User: Here is a minibinder designed against the growth inhibitor PemK from Rhodospirillales. How does it sit?

Target: MPGFEVWDLLKVPFPYTNRPVRQHRPALVVRVVQSAGAPDLLWVLMVTSSSHRRWADDIDIDDFRAAGLPAPSMVRTAKIATIEAADAQRIGTLPAEHREAVMQVVAVLSSSLRDGCPPGQ

Starting design: EYIFIFAEIGNRKFIFFAKENSDEAAALVSAIKKSSNAKLLGVKFKDKSYSSAEDFLKAFDELDDDQ

The predicted pose of the binder on its target:
Amino acid sequence: MPGFEVWDLLKVPFPYTNRPVRQHRPALVVRVVQSAGAPDLLWVLMVTSSSHRRWADDIDIDDFRAAGLPAPSMVRTAKIATIEAADAQRIGTLPAEHREAVMQVVAVLSSSLRDGCPPGQ
Amino acid sequence: EYIFIFAEIGNRKFIFFAKENSDEAAALVSAIKKSSNAKLLGVKFKDKSYSSAEDFLKAFDELDDDQ
Repeated sequence: MPGFEVWDLLKVPFPYTNRPVRQHRPALVVRVVQSAGAPDLLWVLMVTSSSHRRWADDIDIDDFRAAGLPAPSMVRTAKIATIEAADAQRIGTLPAEHREAVMQVVAVLSSSLRDGCPPGQ
Repeated sequence: EYIFIFAEIGNRKFIFFAKENSDEAAALVSAIKKSSNAKLLGVKFKDKSYSSAEDFLKAFDELDDDQ
């Protein structure tokens, strides 16, 4: 079974509105959900090339090579997906210097959605 | 198949992608509706046109599709 952890950077299938789903994109694990009798799920923030148009809350990844990424990239904190762990492939890890900024976004989600969220720490 | 869930949470806008008819999608929509700090802005099924907020986010998705 894949053993993914928070801060892992993955390649995941991403649902495009105008392209087949088999295209893969980098994504950052922010939550791992394990259930007996069900597939393991990952909550991920999408990662995109820094050459793309910036959104207000994007977080630059300064040392993209250390993270396992082939090009300058940013965490697009506004785009969140649930992915089956079996569909993902680990490519690296988010450098520690960016983790606090990501956790601030995750904390807003956790505190705001607590009553309806699946169990998790 | 994925659905797209648009929400404002705190003072930030988010788009969530979750599998159609999944427990995760239903739980997320319910949590957004119950939260005093969140507002459900819309939901998209499949490849459909929808609200102006959805059209706005689609423009950004098209900028991301050159892999």

Model: The binder's second strand pairs with the target's backbone at Ala78, Ile80 and Thr82. Binder Ile9, Phe14 and Phe16 cover a hydrophobic patch including target Trp43, Ile80, Leu109 and Leu113, while Ser35 and Asn37 hydrogen-bond to target Ser112. All structures and binding outcomes here are computational estimates, not measurements. Edited residues always belong to the binder and their contact partners to the target. Each design is built on, and compared with, the best so far, called the reference.

User: What happens with Ile9Trp, Glu24Ala, Ser35Asn and Asp47Glu?

Model: Ile9 rests on Leu109 and Leu113, Glu24 on Leu41; Ser35 bonds to Ser112's backbone, and Asp47 has no stable partner. This design ranks worse. The binder shifts, with Trp9 trading Leu113 for Val108 and Ser112, and Ala24 meeting Thr82 and Ile83. The indole may be too bulky, though four edits share responsibility.

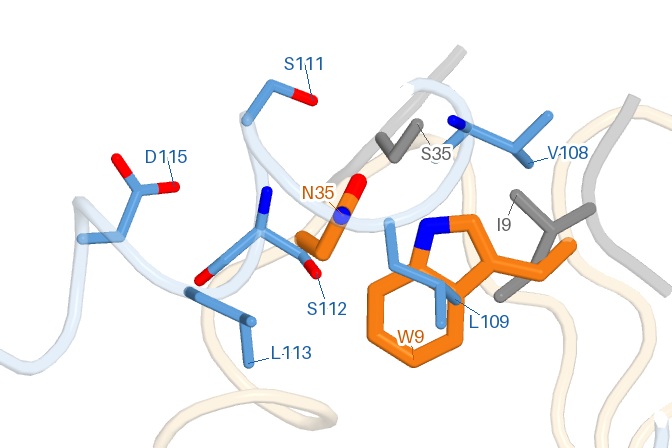
Ile9Trp and Ser35Asn near target Leu109, Ser112 and Leu113, with old side chains gray, new ones orange and target residues blue. Dashes in these pictures mark polar contacts in a single prediction; a bond that most other predictions lack is treated as absent in the text.

User: And Tyr2Trp with Ala18Phe?

Model: Tyr2 lies against Pro15, and Ala18 only grazes Thr82. Predicted affinity is higher, making this the reference. Trp2 adds a hydrogen bond to Pro15's backbone, and Phe18 reaches Trp43 and Thr82. Either larger ring could help by burying more surface, apparently outweighing a lost salt bridge between binder Lys19 and target Glu84.

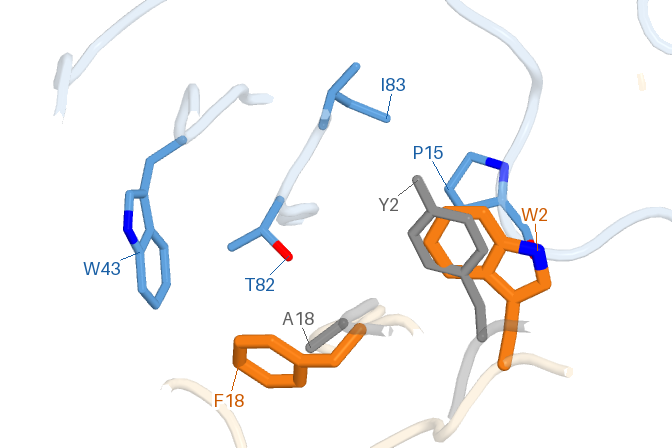
Tyr2Trp and Ala18Phe with target Pro15, Trp43 and Thr82.

User: What about Phe4Tyr, Ile9Leu, Phe18Trp and Asp65Glu?

Model: Phe4 contacts Tyr16, Ile9 the two leucines, Phe18 Trp43 and Thr82, and Asp65 His52. The combination is predicted to impair binding. Leu9 adds Ser112 and Trp18 adds Ile80 and Ala81, but binder Phe16 loses Trp43. Perhaps the bigger ring crowds its neighbor.

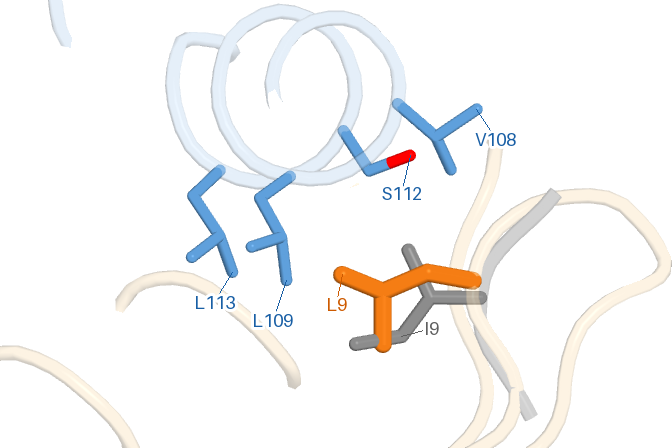
Ile9Leu beside target Leu109, Ser112 and Leu113.

User: How do Phe17Tyr and Ala59Phe fare?

Model: Phe17 touches Pro15, Tyr16, Lys79 and Ala81, while Ala59 has no lasting contact. The ranking is about the same, so the reference stays. Tyr17 keeps Lys79, Ala81 and the strand pairing, suggesting room for a hydroxyl. Phe59 finds no partner.

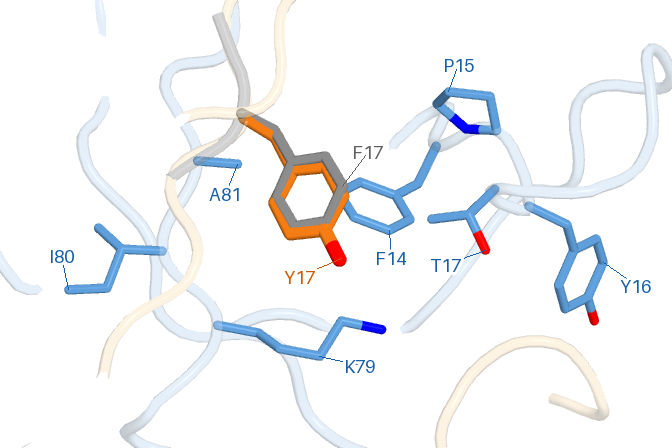
Phe17Tyr near target Lys79 and Ala81.

User: Suppose we combine Phe18Tyr, Ala31His, Ser35Glu and Leu63Phe?

Model: Phe18 sits on Trp43 and Thr82, Ala31 on Leu113, Ser35 at Ser112's backbone and Leu63 on Arg53. Predicted affinity is lower. The binder moves: His31 keeps Leu113, but Tyr18 loses Trp43, and Glu35 and Phe63 disengage. Any of those losses could contribute.

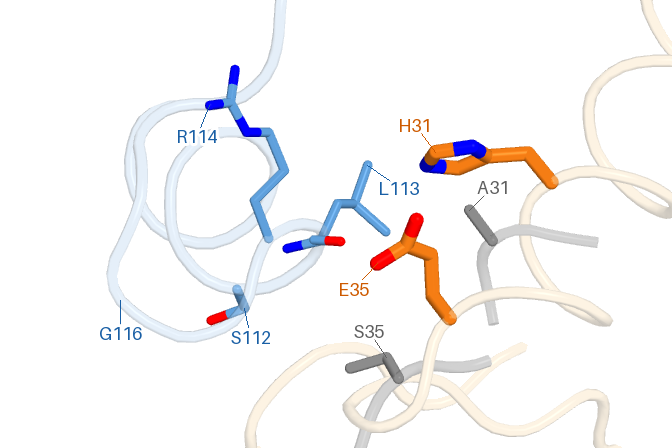
Ala31His and Ser35Glu near target Ser112 and Leu113.

User: And Phe17Tyr paired with Asn37Lys?

Model: Phe17 lies across Pro15, Tyr16, Lys79 and Ala81; Asn37 hydrogen-bonds to Ser112. Predicted binding is essentially unchanged. Tyr17 retains most partners, and Lys37 leans on Ser112 without the hydrogen bond, which therefore seems dispensable.

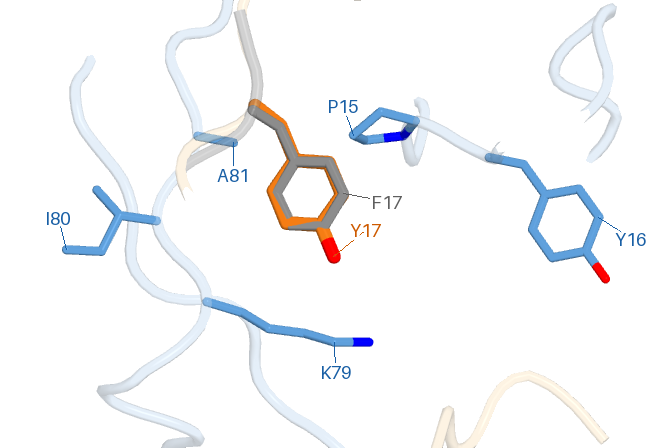
Phe17Tyr with target Pro15, Lys79 and Ala81.

User: What do Ile9Ser and Ser35Asn do?

Model: Ile9 covers Leu109 and Leu113, and Ser35 bonds to Ser112's backbone. These edits are expected to reduce affinity. The pose changes, Ser9 merely brushes Val108, and Asn35 has no stable contact. A small polar residue probably covers those leucines poorly, although neither edit is isolated.

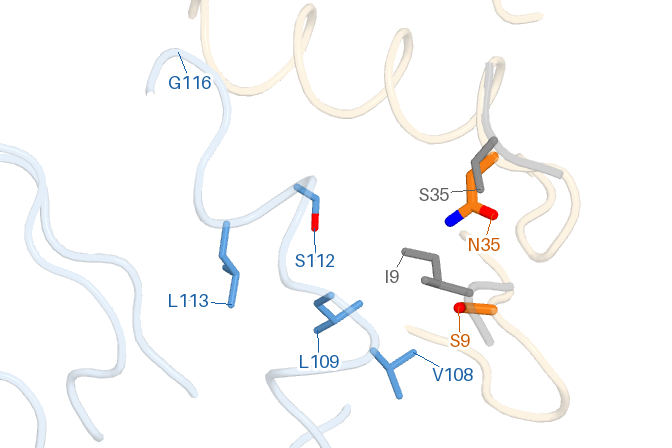
Ile9Ser and Ser35Asn near target Val108, Leu109 and Leu113.

User: How about Ser35Gln and Asp65Ser?

Model: Ser35 makes that backbone bond, and Asp65 touches His52. The design ranks about level with the reference. In a shifted pose, Gln35 rests on Ser112 without bonding and Ser65 leaves His52. Neither original contact looks essential, which points more toward Ile9Ser in the previous design.

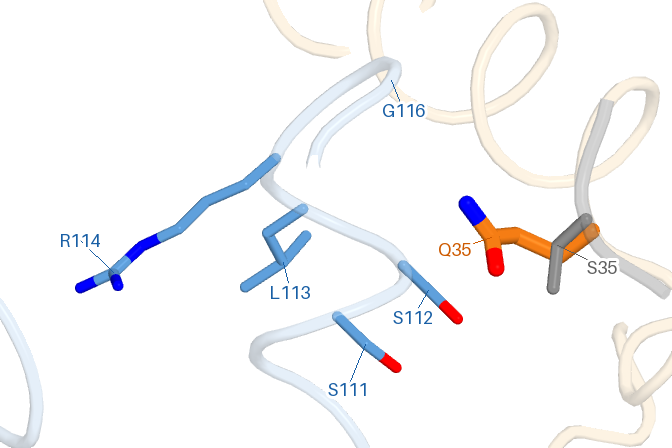
Ser35Gln beside target Ser112.

User: What comes of Phe4Glu and Ala27Ile?

Model: Phe4 lies on Tyr16, while Ala27, in the first helix, has no regular partner. The pair is predicted to boost binding and becomes the reference. The binder repositions, Glu4 just skims Thr17, and Ile27 meets Gly116. That added packing might help, but so might the altered pose.

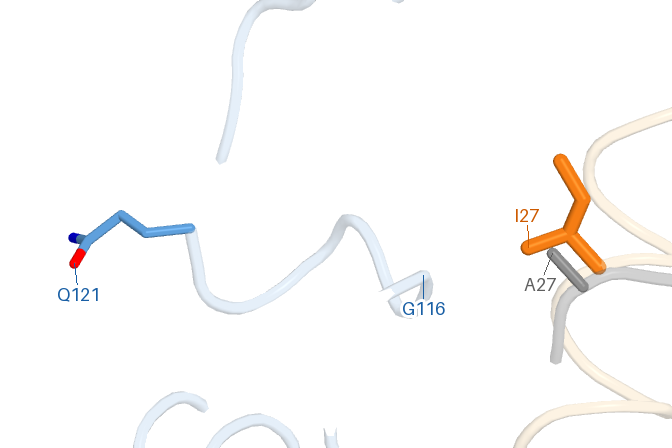
Ala27Ile near target Gly116 and Gln121.

User: Then Lys19Gln with Ile27Thr?

Model: Lys19 only grazes Glu84 and Asp87, and Ile27 contacts Gly116. Predicted affinity holds steady. Gln19 stays peripheral and Thr27 loses Gly116, so that contact probably does not explain the preceding gain.

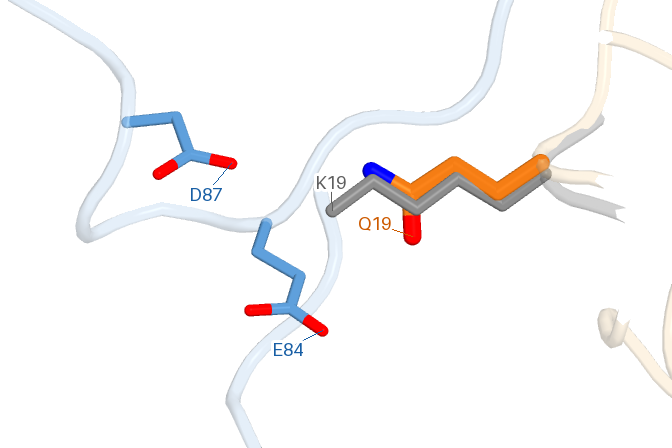
Lys19Gln near target Glu84 and Asp87.

User: What about Phe17Asn and Leu28Phe?

Model: Phe17 now contacts the target's Phe14, Lys79 and Ala81, while Leu28 hardly reaches Leu113. This one ranks worse. Phe28 gains Trp43 and Leu113 as binder Glu24 loses Trp43. Asn17 preserves the strand pairing but covers only Ala81, so the missing ring is a plausible cause.

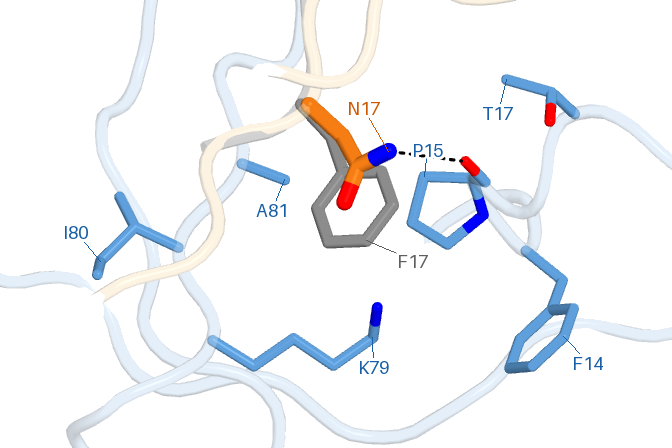
Phe17Asn with target Phe14, Lys79 and Ala81.

User: And Glu4Arg plus Ile27Glu?

Model: Glu4 skims Thr17, and Ile27 meets Gly116. No real change in binding is predicted. Neither replacement holds a target contact, suggesting that these positions are exposed enough to accept charges.

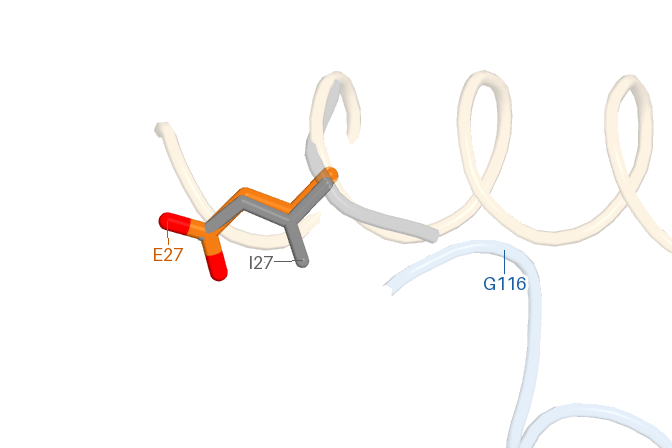
Ile27Glu near target Gly116.

User: How does Glu24Gln with Asn37Lys compare?

Model: Glu24 lies along Leu41 and Trp43, and Asn37 bonds to Ser112. The ranking hardly moves. Gln24 keeps both partners, so shape probably matters more than charge there. Lys37 again touches Ser112 without bonding.

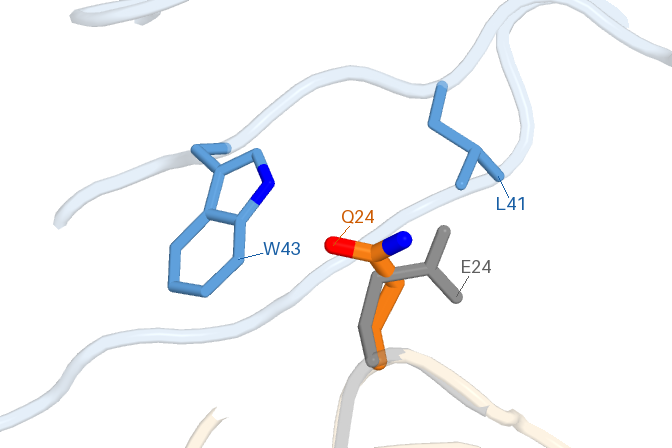
Glu24Gln against target Leu41 and Trp43.

User: What of Ile15Tyr and Phe16Trp?

Model: Ile15 touches Trp55 and pairs through its backbone with Ala78 and Ile80; Phe16 sits on Trp43 and Ile80. Expected affinity stays about the same. Tyr15 keeps those contacts, and Trp16 exchanges Trp43 for Leu109, which binder Ile9 gives up. Hydrophobic coverage seems redistributed rather than increased.

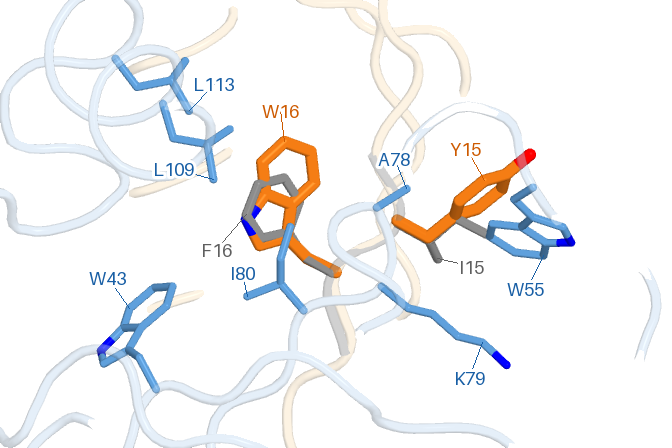
Ile15Tyr and Phe16Trp with target Trp43, Trp55, Ile80 and Leu109.

User: And Glu4Val with Phe17Tyr?

Model: Glu4 is at the fringe by Thr17, and Phe17 covers target Phe14, Lys79 and Ala81. The design ranks similarly to the reference. Both new residues reach Tyr16, and Tyr17 leaves target Phe14. Exchanging contacts on this loop apparently matters little.

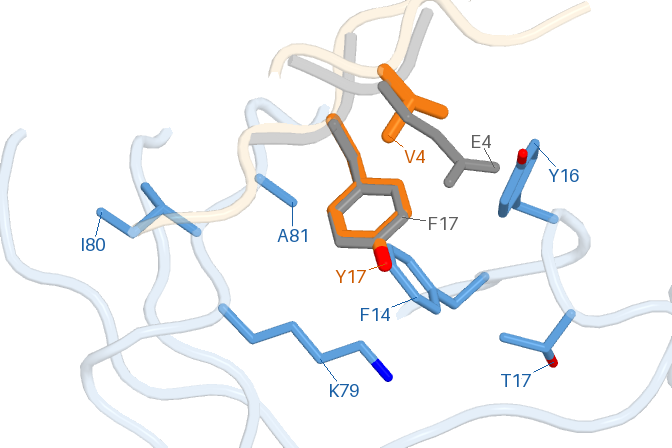
Glu4Val and Phe17Tyr near target Tyr16, Lys79 and Ala81.

User: What happens with Lys13Glu and Phe16Arg?

Model: Lys13 brushes Ala78, and Phe16 nestles against Trp43 and Ile80. Predicted affinity is far lower. The binder has no reliable placement, so new contacts cannot be described. Putting a charge into the hydrophobic center is the likeliest cause, though Lys13Glu may contribute.

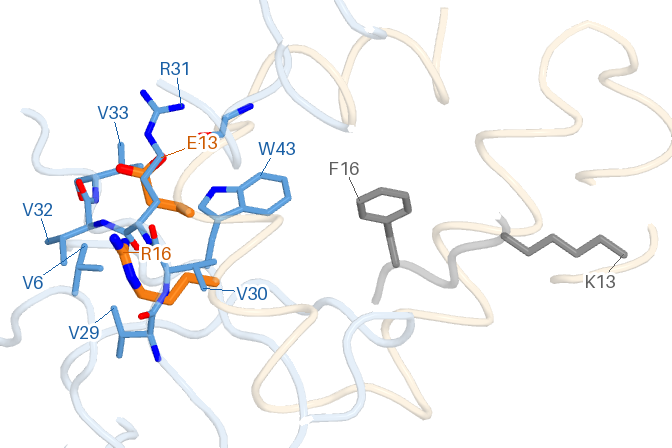
Lys13Glu and Phe16Arg overlaid on the reference pose, with target residues including Val32 and Trp43.

User: How about Glu1Gln, Phe17Tyr, Asn37Lys and Asp61Lys?

Model: Glu1 and Asp61 lack stable partners, Phe17 covers target Phe14, Lys79 and Ala81, and Asn37 bonds to Ser112. The set is expected to enhance affinity and becomes the reference. Tyr17 keeps Lys79 and Ala81, Lys37 touches Ser112, and the others remain unengaged, so contacts do not explain the gain. Because the edits at 17 and 37 were neutral together earlier, reduced negative charge at 1 and 61 is a possible reason.

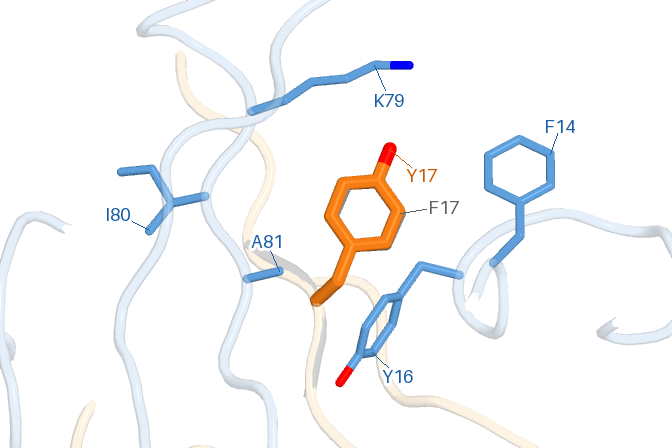
Phe17Tyr beside target Lys79, Ile80 and Ala81.

User: What do Gln1Glu and Ala59Phe do?

Model: Neither original residue has a lasting target contact. Together the edits are predicted to diminish binding. Neither replacement gains a partner. Elsewhere, binder Arg12 forms a salt bridge with target Asp57, while Lys19 loses the one it has in the reference with Glu84. The restored negative charge might matter, but the cause is unclear.

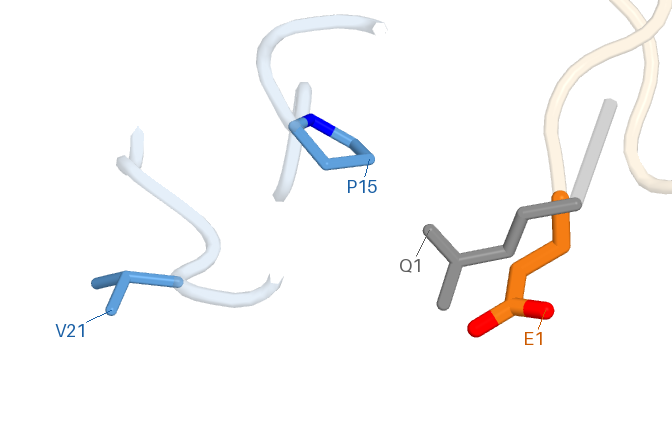
Gln1Glu near target Pro15 and Val21.

User: And Asn11Gly with Ala59Phe?

Model: Neither Asn11, in a loop, nor Ala59 steadily engages the target. The design ranks worse. Both positions remain unengaged, and the Lys19 bridge to Glu84 disappears again. Ala59Phe is common to these two setbacks but was tolerated earlier, so an indirect effect is only a guess.

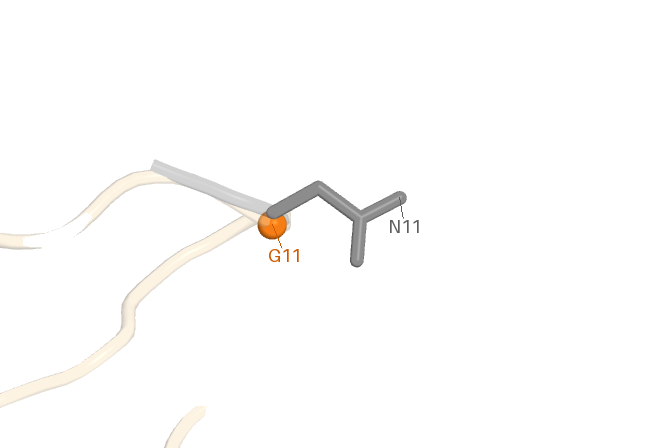
Asn11Gly, with no target residue close enough to draw.

User: Which design is best overall, and what does this target want?

Model: The best carries Glu1Gln, Tyr2Trp, Phe4Glu, Phe17Tyr, Ala18Phe, Ala27Ile, Asn37Lys and Asp61Lys. It ranks far better than the start, with a confidently predicted interface.

Final design: QWIEIFAEIGNRKFIFYFKENSDEAAILVSAIKKSSKAKLLGVKFKDKSYSSAEDFLKAFKELDDDQ

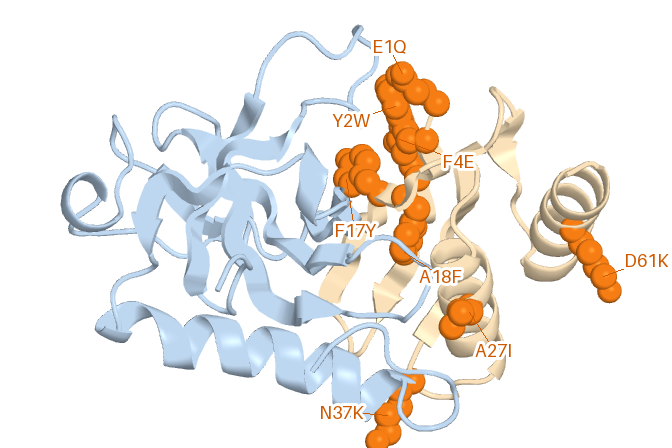
The final complex, target pale blue and binder pale orange, with side chains that differ from the start as orange spheres.

The predictions favor a binder strand whose residues 15 and 17 pair with the target's backbone at Ala78, Ile80 and Thr82, surrounded by hydrophobic side chains. Binder Phe14, never edited, spans Ile80, Val105 and Leu109. Position 16 suits phenylalanine or tryptophan against Ile80, and 17 suits phenylalanine or tyrosine over Lys79 and Ala81. Isoleucine fits best at 9, on Leu109 and Leu113. Trp2 on Pro15 and Phe18 on Trp43 and Thr82 are favored as a pair.

Positions 4, 27 and 37 accept varied side chains, and less negative charge away from the interface may help. The predictions argue against a charge at 16, small polar residues at 9 or 17, and rings larger than phenylalanine at 18, although each of these appeared only alongside other edits.